# Antibody variants against a Brevibacterium META domain-containing protein

The antibody Fv covered a patch of loops and short strand segments on a META domain-containing protein from Brevibacterium. Much of that surface came from one continuous stretch of chain, in which nonpolar side chains lay among polar ones and an exposed backbone offered hydrogen bonds. All structures and binding effects described here were computed, and none has been tested by experiment.

Target sequence: MADPTPQVQGRWNAQDPANAFLSFGDLVPEGESRPFTNPGEGQLSGSDGCNGVGGSYRPDGDTATIRRGPSTLRACPGVDTWLRGAAKVRVDGDTLHVFNSRDEEIGTLTRAHDA

Starting design: VH: EVQLVESGGGLVQPGGSLRLSCAASGFTFSDFWMNWVRQAPGKGLEWVGDIGDEPSNYTTHYAESVKGRFTISRDDSKNSLYLQMNSLKTEDTAVYYCARTPLMVPGEDEEDLRKAPWGQGTTVTVSS VL: DIVMTQTPLSLSVTPGQPASISCKSSQSVLNDDGLSLLNWVLQKPGQSPQRLIYEASNRDSGVPDRFSGSGSGTDFTLKISRVEAEDVGVYYCMQTFILYTFGQGTKLEIK

Structure prediction before any mutation:
């Protein structure tokens, strides 16, 4: 980890549901402590299309592990909330592969591009 | 201290309009879904609707009794929740509360996030 | 809409005696994580509502341990082991699984 900007950083969108996403923020500097985000982690925000999928992430090269934070628990009938299971990700160009806690791939997201 | 303060209630004729506000303080307003709940005189609590956060694309949901007549909005920069009420009916007479949807924190004790605070209410009277 | 049905609608209790309130939902409020999204709310006379119990059985901070919630899926119960004068008010169950709906309320009075 020599690069100060994690490869996962930025916003990644689902195709279905269209409003599902993950967004990986800046890392917390070493020696600092923040609510819900330890040193060496960054803030994660997101949604599975129904409830929040956020917390913090820890990058490792082209991968990152996710530590879940606060969320709502509502039901959304008809919404495929597969992203709720996200525990680990791996960057492959403009594709983000998403894995659950059992290291099984559960879907992919696409890198968001401005304009 | 978490506080929710409703305002804008008053007397209005049937068919009229009124806009309620809820000022929030003591928490990061933009992180929470927010609700309107009402209570007609001598009656029970009735959920009116909610509005989500930015990750939900500010989605709204309404009870069937108000759908098409009421609009919930929010302004995160002003820590404020709004209820626009149009085509008011006498059955809309109630005390209106704003309420915060609590957040669940996995395996941790973040007591303030779990709190489900309610405001003190503002009274709307719809009468000819 | 999920309909929440409370019984009884009114309850008059001698101080120190137990009270029990039933709430039944028209469909399950159990989410994919195995949590029943059922709350109990108390409105004391002249006050705003306040939540007592969340996720069917978890007491909020500051709620006395004489209050307990139980049940799962569709059938829920709030129990007060020894009713005190400060417990007077109207008790509502509320589901947050699909939208939000309240039961009719149970008015608790002291004899």
């Amino acid at each position: 980890m020599a690069d100060p900007t994690p490869q996962v950083q930025g916003r990644w969108n689902a195709q279905d549901p269209a409003n599902a996403f993950l967004s990986f923020g800046d890392l917390v500097p070493e020696g600092e402590s923040r609510p819900f985000t330890n040193p060496g982690e960054g803030q994660l925000s997101g949604s599975d299309g129904c409830n929040g999928v956020g917390g913090s992430y820890r990058p490792d090269g082209d991968t990152a592990t996710i530590r879940r934070g606060p969320s709502t628990l509502r039901a959304c009938p008809g919404v495929d909330t597969w992203l709720r299971g996200a525990a680990k990700v791996r960057v492959d160009g403009d594709t983000l592969h998403v894995f659950n806690s059992r290291d099984e791939e559960i879907g992919t997201l696409t890198r968001a591009h401005d304009a | 201290e978490v506080q929710l303060v409703e305002s804008g209630g008053g007397l209005v004729q049937p068919g009229g309009s009124l806009r309620l506000s809820c000022a929030a303080s003591g928490f990061t307003f933009s992180d929470f879904w927010m609700n309107w709940v009402r209570q007609a005189p001598g009656k029970g609590l009735e959920w009116v609707g909610d509005i989500g956060d930015e990750p939900s694309n500010y989605t709204t949901h309404y009870a069937e009794s108000v759908k098409g007549r009421f609009t919930i909005s929010r302004d995160d920069s002003k820590n404020s929740l709004y209820l626009q009420m149009n085509s008011l009916k006498t059955e809309d007479t109630a005390v209106y509360y704003c309420a915060r949807t609590p957040l669940m924190v996995p395996g941790e004790d973040e007591e303030d996030l779990r709190k489900a605070p309610w405001g003190q209410g503002t009274t709307v009277t719809v009468s000819s | 809409d999920i309909v929440m049905t409370q019984t009884p609608l009114s309850l008059s209790v001698t101080p120190g005696q137990p009270a029990s309130i039933s709430c039944k939902s028209s469909q399950s409020v159990l989410n994919d994580d195995g949590l029943s999204l059922l709350n109990w709310v108390l409105q004391k006379p002249g006050q705003s509502p306040q939540r007592l119990i969340y996720e069917a059985s978890n007491r909020d901070s500051g709620v006395p341990d004489r209050f307990s919630g139980s049940g799962s899926g569709t059938d829920f119960t709030l129990k007060i082991s020894r009713v005190e004068a400060e417990d007077v008010g109207v008790y509502y169950c509320m589901q947050t699984f699909i939208l939000y709906t309240f039961g009719q309320g149970t008015k608790l009075e002291i004899k």

Binder residues carry the prefix H: (heavy chain) or L: (light chain), and target residues carry none. Numbering is sequential along each chain.

In the starting model, CDR-H3 lay along the target from Gly69 to Leu73 and also reached Phe36. H:Trp33 rested against Arg74 and H:Pro55 against Phe21. The light chain covered Leu73, Ala75 and Pro77 and formed a salt bridge with Arg84. Each variant was built on and compared with the working design, the best one up to that point.

## Variant 1

H:M104H/L:N31D outperformed the starting design in silico by a wide margin. In CDR-H3, H:His104 kept the methionine's backbone hydrogen bond with Ser71 and its packing against Leu73. In CDR-L1, L:Asp31 only grazed Leu73, as the asparagine had, and elsewhere H:Pro106 lost its contact with Gly69. These contacts did not explain the gain, and neither replacement could be credited alone. Both entered the working design.

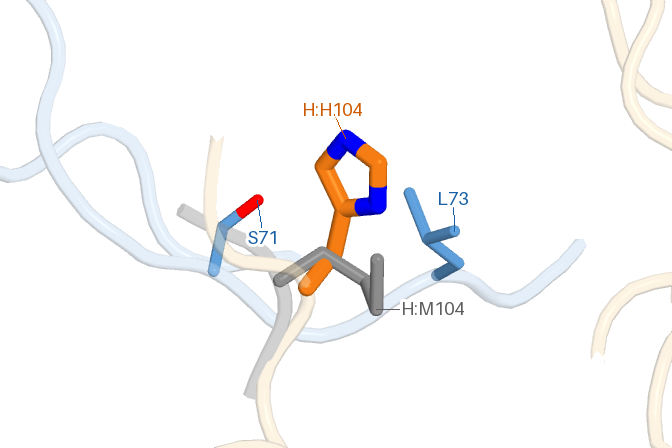
H:M104H beside target Ser71 and Leu73, with the old side chain in gray, the new one in orange and target residues in blue. Each close-up shows one of several predicted models, with close polar atoms joined by dashes; the discussion ignores those that don't recur across predictions.

## Variant 2

H:W33F/L:L37W was expected to hurt binding severely. H:Trp33 in CDR-H1 had lain against Thr72 and Arg74, and L:Leu37 in CDR-L1 against Leu73, but the variant could not be placed reliably on the target. Phenylalanine may have offered the arginine too small an aromatic face, or the new tryptophan may have crowded Leu73. Neither was kept.

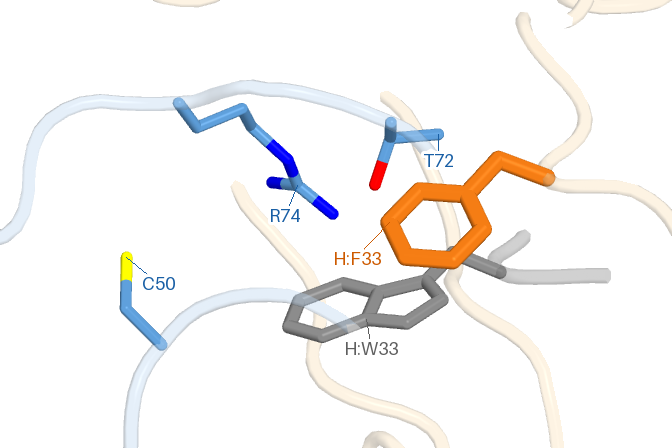
H:W33F with target Cys50, Thr72 and Arg74.

## Variant 3

H:P55G/L:L37W greatly underperformed the working design in silico. No dependable binding pose emerged, whereas H:Pro55 in CDR-H2 had previously met Phe21 and L:Leu37 had met Leu73. A second poor result with L:Trp37 suggested limited room there, although glycine could also have loosened CDR-H2. The pair was dropped.

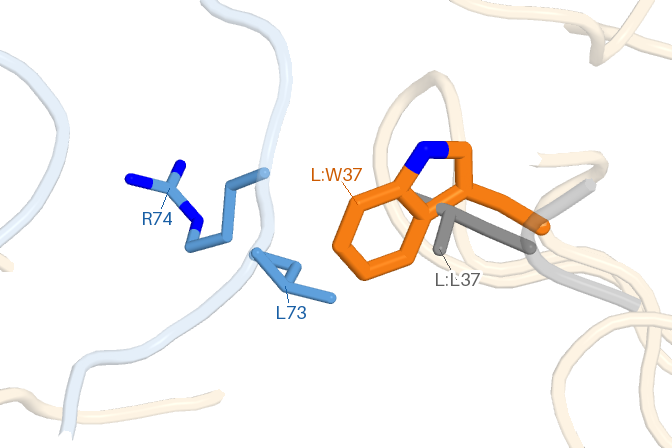
L:L37W overlaid on the working design's pose, near target Leu73 and Arg74.

## Variant 4

For H:T101D/H:L113T, the modeled result was far below that of the working design. Within CDR-H3, H:Thr101 had brushed Thr72, and H:Leu113 had packed against Phe36 and Pro70. The variant's placement was uncertain. Threonine was plausibly too short and polar to cover those two rings, and aspartate may have put a charge where it was poorly solvated. The working design stood.

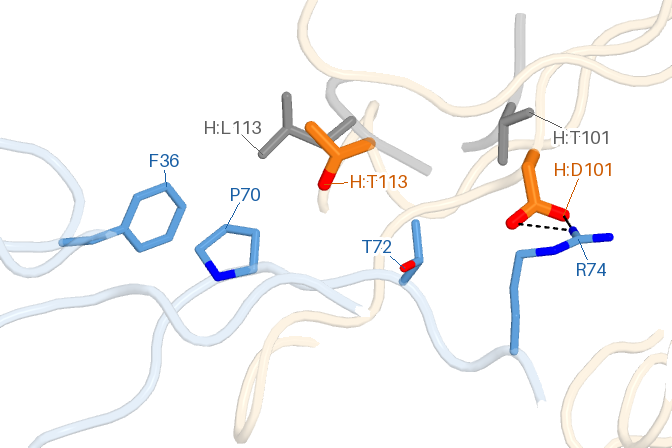
H:T101D/H:L113T with target Phe36, Pro70, Thr72 and Arg74.

## Variant 5

H:L103P/L:F97P underperformed badly in silico and was set aside. H:Leu103 in CDR-H3 had covered Pro70, Ser71 and Thr72, while L:Phe97 in CDR-L3 had held Ala75 through both packing and a backbone hydrogen bond. The variant gave no trustworthy complex. Proline restricts the backbone and lacks an amide hydrogen, so either replacement could have distorted a loop that paired with the target's backbone.

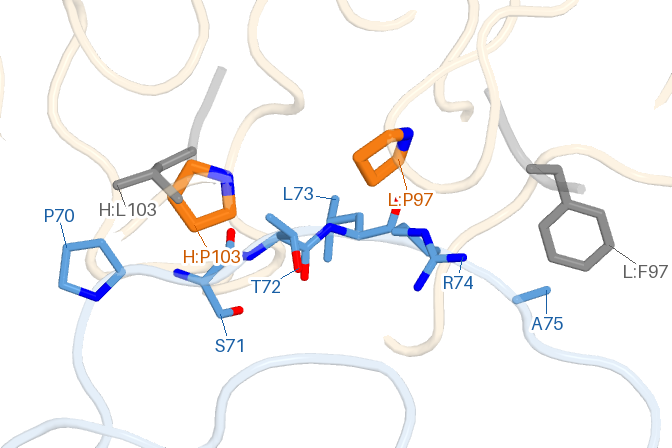
H:L103P/L:F97P overlaid on the working design's pose, along target Pro70 through Ala75.

## Variant 6

L:D33L/L:F97P was expected to hurt substantially. L:Asp33 in CDR-L1 had formed the salt bridge with Arg84, which leucine cannot make, and proline again replaced the residue bonded to Ala75. With no reliable pose to inspect, the lost charge and the constrained backbone both remained possible causes. Neither replacement was carried forward.

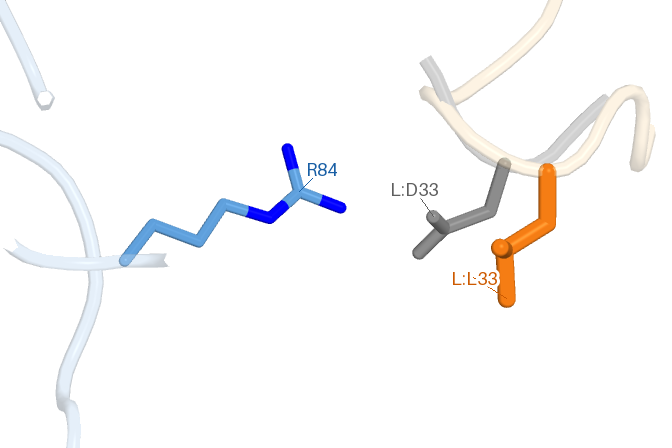
L:D33L overlaid on the working design's pose, beside target Arg84.

## Variant 7

H:P55S/L:L35H outperformed the working design in silico. H:Ser55 preserved the proline's contact with Phe21. In CDR-L1, L:His35 settled against Leu73, which the leucine had scarcely reached. The flat imidazole ring may have covered that side chain more fully, though the serine's contribution could not be separated. Both replacements were adopted.

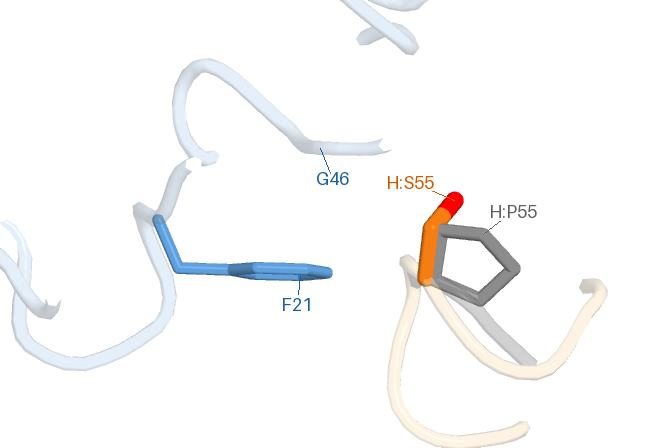
H:P55S with target Phe21 and Gly46.

## Variant 8

With H:H104Y/L:F97L, the design underperformed heavily in silico. H:Tyr104 retained the contacts with Ser71 and Leu73, and L:Leu97 retained those with Ala75. Elsewhere, H:Asp50 gained a salt bridge with Arg74, while L:His35 lost its packing against Leu73. The larger tyrosine may have disturbed the residues around Leu73, but its effect was not isolated. The variant was discarded despite its added salt bridge.

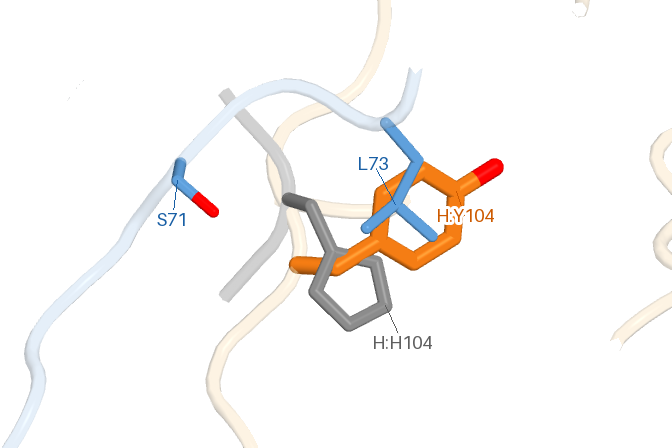
H:H104Y with target Ser71 and Leu73.

## Variant 9

H:S55G/L:E55D was expected to hurt binding. Packing against Phe21 dwindled to a marginal contact when H:Ser55 became glycine. In CDR-L2, L:Glu55 had just reached Leu73, whereas the shorter aspartate made no consistent contact. Trimming these side chains probably left the two hydrophobic target residues less well covered, and the pair was not kept.

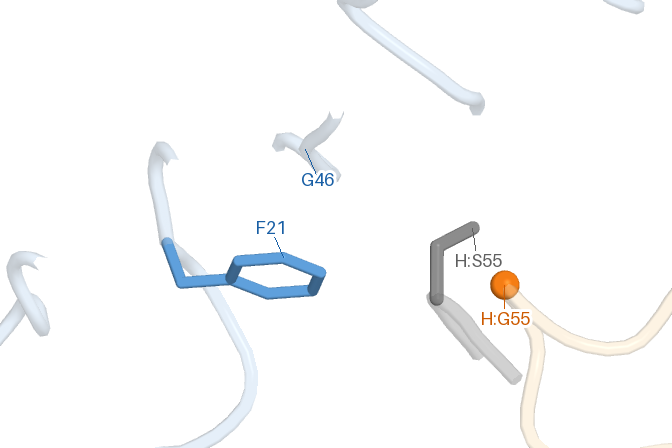
H:S55G with target Phe21 and Gly46.

## Variant 10

H:L103Y/L:I98W fell far short of the working design in silico. H:Leu103 had fitted along Pro70 to Thr72, and L:Ile98 in CDR-L3 against Pro77, but the variant found no convincing position. One or both aromatic side chains may have been too bulky for sites that accommodated aliphatic ones. Leucine and isoleucine stayed.

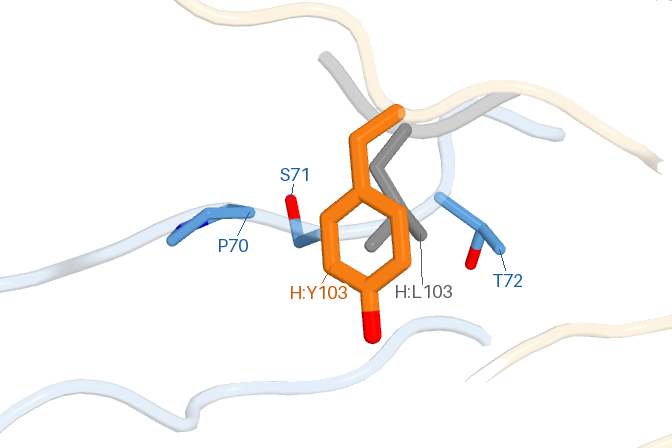
H:L103Y overlaid on the working design's pose, with target Pro70, Ser71 and Thr72.

## Variant 11

H:P106D/H:E110D performed about level with the working design in silico. H:Pro106, which was again resting against Gly69 in that design, gave way to an aspartate with no persistent contact. H:Asp110 skimmed Phe36 as the glutamate had. These CDR-H3 side chains therefore seemed to contribute little, and the working design was left unchanged.

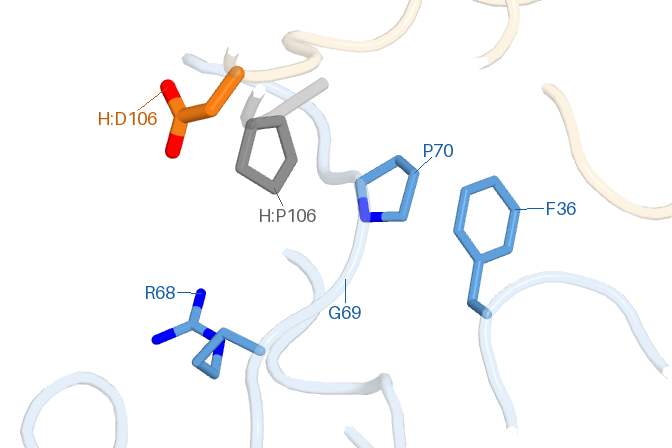
H:P106D with target Phe36, Arg68, Gly69 and Pro70.

## Variant 12

H:S56L/L:F97L was expected to help binding. H:Ser56 in CDR-H2 had made no lasting contact, but leucine reached Ser47, Cys50 and Asn51. L:Leu97 kept the phenylalanine's packing and backbone hydrogen bond with Ala75. The added CDR-H2 packing was a plausible source of the gain, though it was not tested alone. The result also showed that L:Leu97 could be accommodated, pointing to H:Tyr104 as the likelier problem in variant 8. Both leucines joined the working design.

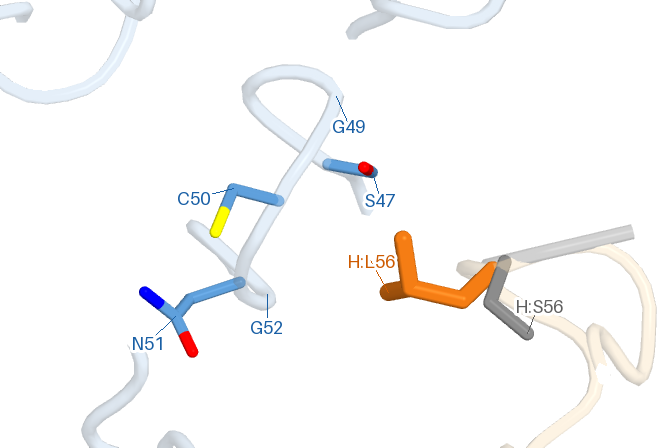
H:S56L with target Ser47, Gly49, Cys50, Asn51 and Gly52.

## Variant 13

H:L56N/L:H35Y underperformed sharply in silico and was rejected. Of the leucine's contacts, H:Asn56 retained only a faint touch on Cys50, while L:Tyr35 still packed against Leu73. Elsewhere, H:Trp33 lost Thr72, L:Ile98 shifted from Pro77 to Ala75, and H:Pro106 gained Gly69. Asparagine is close to leucine in size but polar, so the patch around Cys50 may have preferred a nonpolar partner. The tyrosine could also have contributed to the loss.

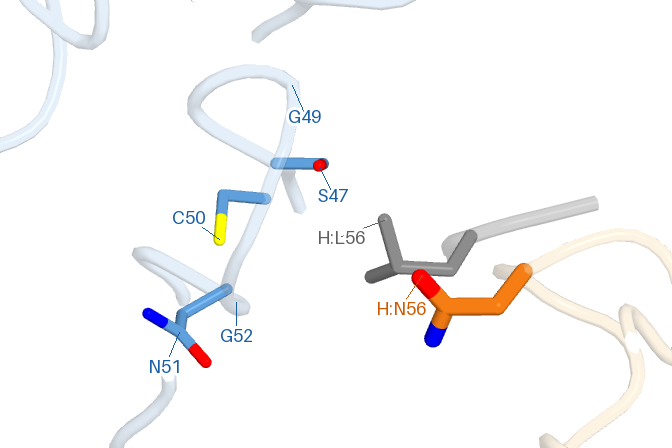
H:L56N with target Ser47, Gly49, Cys50, Asn51 and Gly52.

## Variant 14

Together, H:S55H/H:H104F were expected to hurt greatly. H:Ser55 had by then been in light contact with Phe21, Gly46, Ser47 and Gly52, and H:His104 had engaged Ser71 and Leu73. The variant had no well-defined pose. Histidine may have overfilled the serine's niche, or phenylalanine may have lacked a useful polar feature of H:His104. Neither was retained.

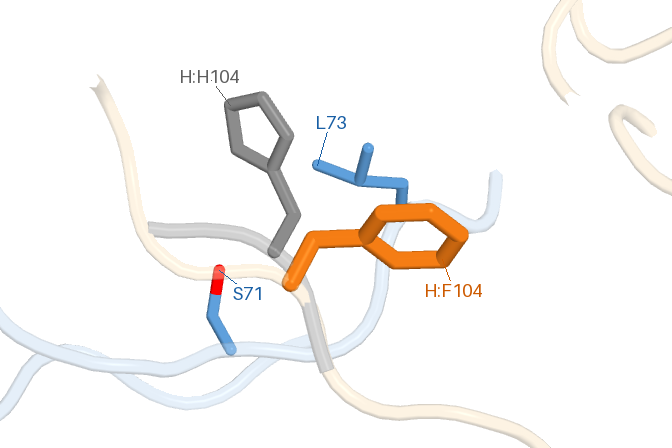
H:H104F with target Ser71 and Leu73.

## Variant 15

H:H104R/L:H35Y underperformed by a large margin in silico. H:Arg104 maintained the backbone bond with Ser71 and the packing against Leu73, but L:Tyr35 lost the histidine's hold on Leu73. Tyrosine had reached that residue in variant 13, so the long, charged arginine may have altered their shared surroundings. The two effects could not be separated, and the pair was dropped.

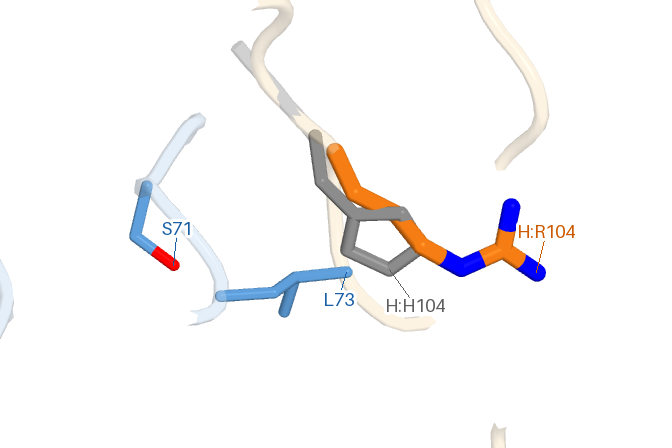
H:H104R with target Ser71 and Leu73.

## The final design and what the target favors

Variant 12 was the best design overall and far outperformed the start in silico, with a confidently modeled interface. It carried H:P55S/H:S56L/H:M104H/L:N31D/L:L35H/L:F97L.

Final design: VH: EVQLVESGGGLVQPGGSLRLSCAASGFTFSDFWMNWVRQAPGKGLEWVGDIGDESLNYTTHYAESVKGRFTISRDDSKNSLYLQMNSLKTEDTAVYYCARTPLHVPGEDEEDLRKAPWGQGTTVTVSS VL: DIVMTQTPLSLSVTPGQPASISCKSSQSVLDDDGHSLLNWVLQKPGQSPQRLIYEASNRDSGVPDRFSGSGSGTDFTLKISRVEAEDVGVYYCMQTLILYTFGQGTKLEIK

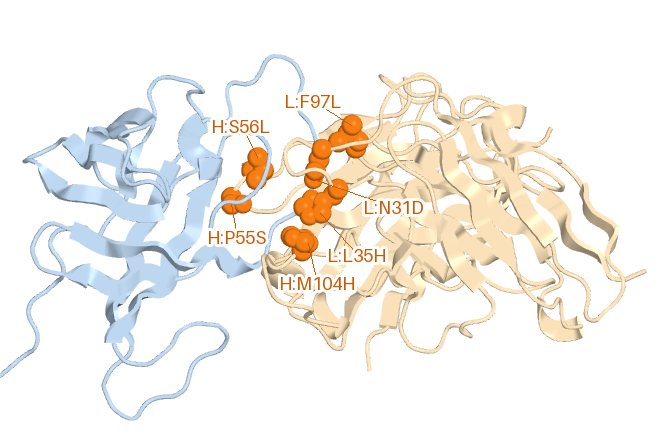
The final complex, with the target in pale blue, the binder in pale orange and side chains that differ from the start as orange spheres.

The predictions favored a binder that followed the target from Pro70 to Pro77, with backbone hydrogen bonds from H:His104 to Ser71 and from L:Leu97 to Ala75. Aliphatic side chains lined this stretch: H:Leu103, H:Val105 and H:Leu113 around Pro70, L:Leu37 on Leu73, and L:Ile98 on Pro77. The best combination also set H:His104 and L:His35 against Leu73. Around this core, the models favored the broad ring of H:Trp33 against Arg74, the negative charge of L:Asp33 opposite Arg84, a small H:Ser55, and a nonpolar H:Leu56 on Ser47, Cys50 and Asn51.

Because replacements came in pairs, the warnings for single positions remained inferences. The predictions argued against proline at or beside the backbone bonds, large aromatics in place of L:Leu37, H:Leu103 or L:Ile98, and polar replacements for H:Leu56 or H:Leu113. They also disfavored glycine or histidine in place of H:Ser55, tyrosine in place of L:His35, and tyrosine, phenylalanine or arginine in place of H:His104.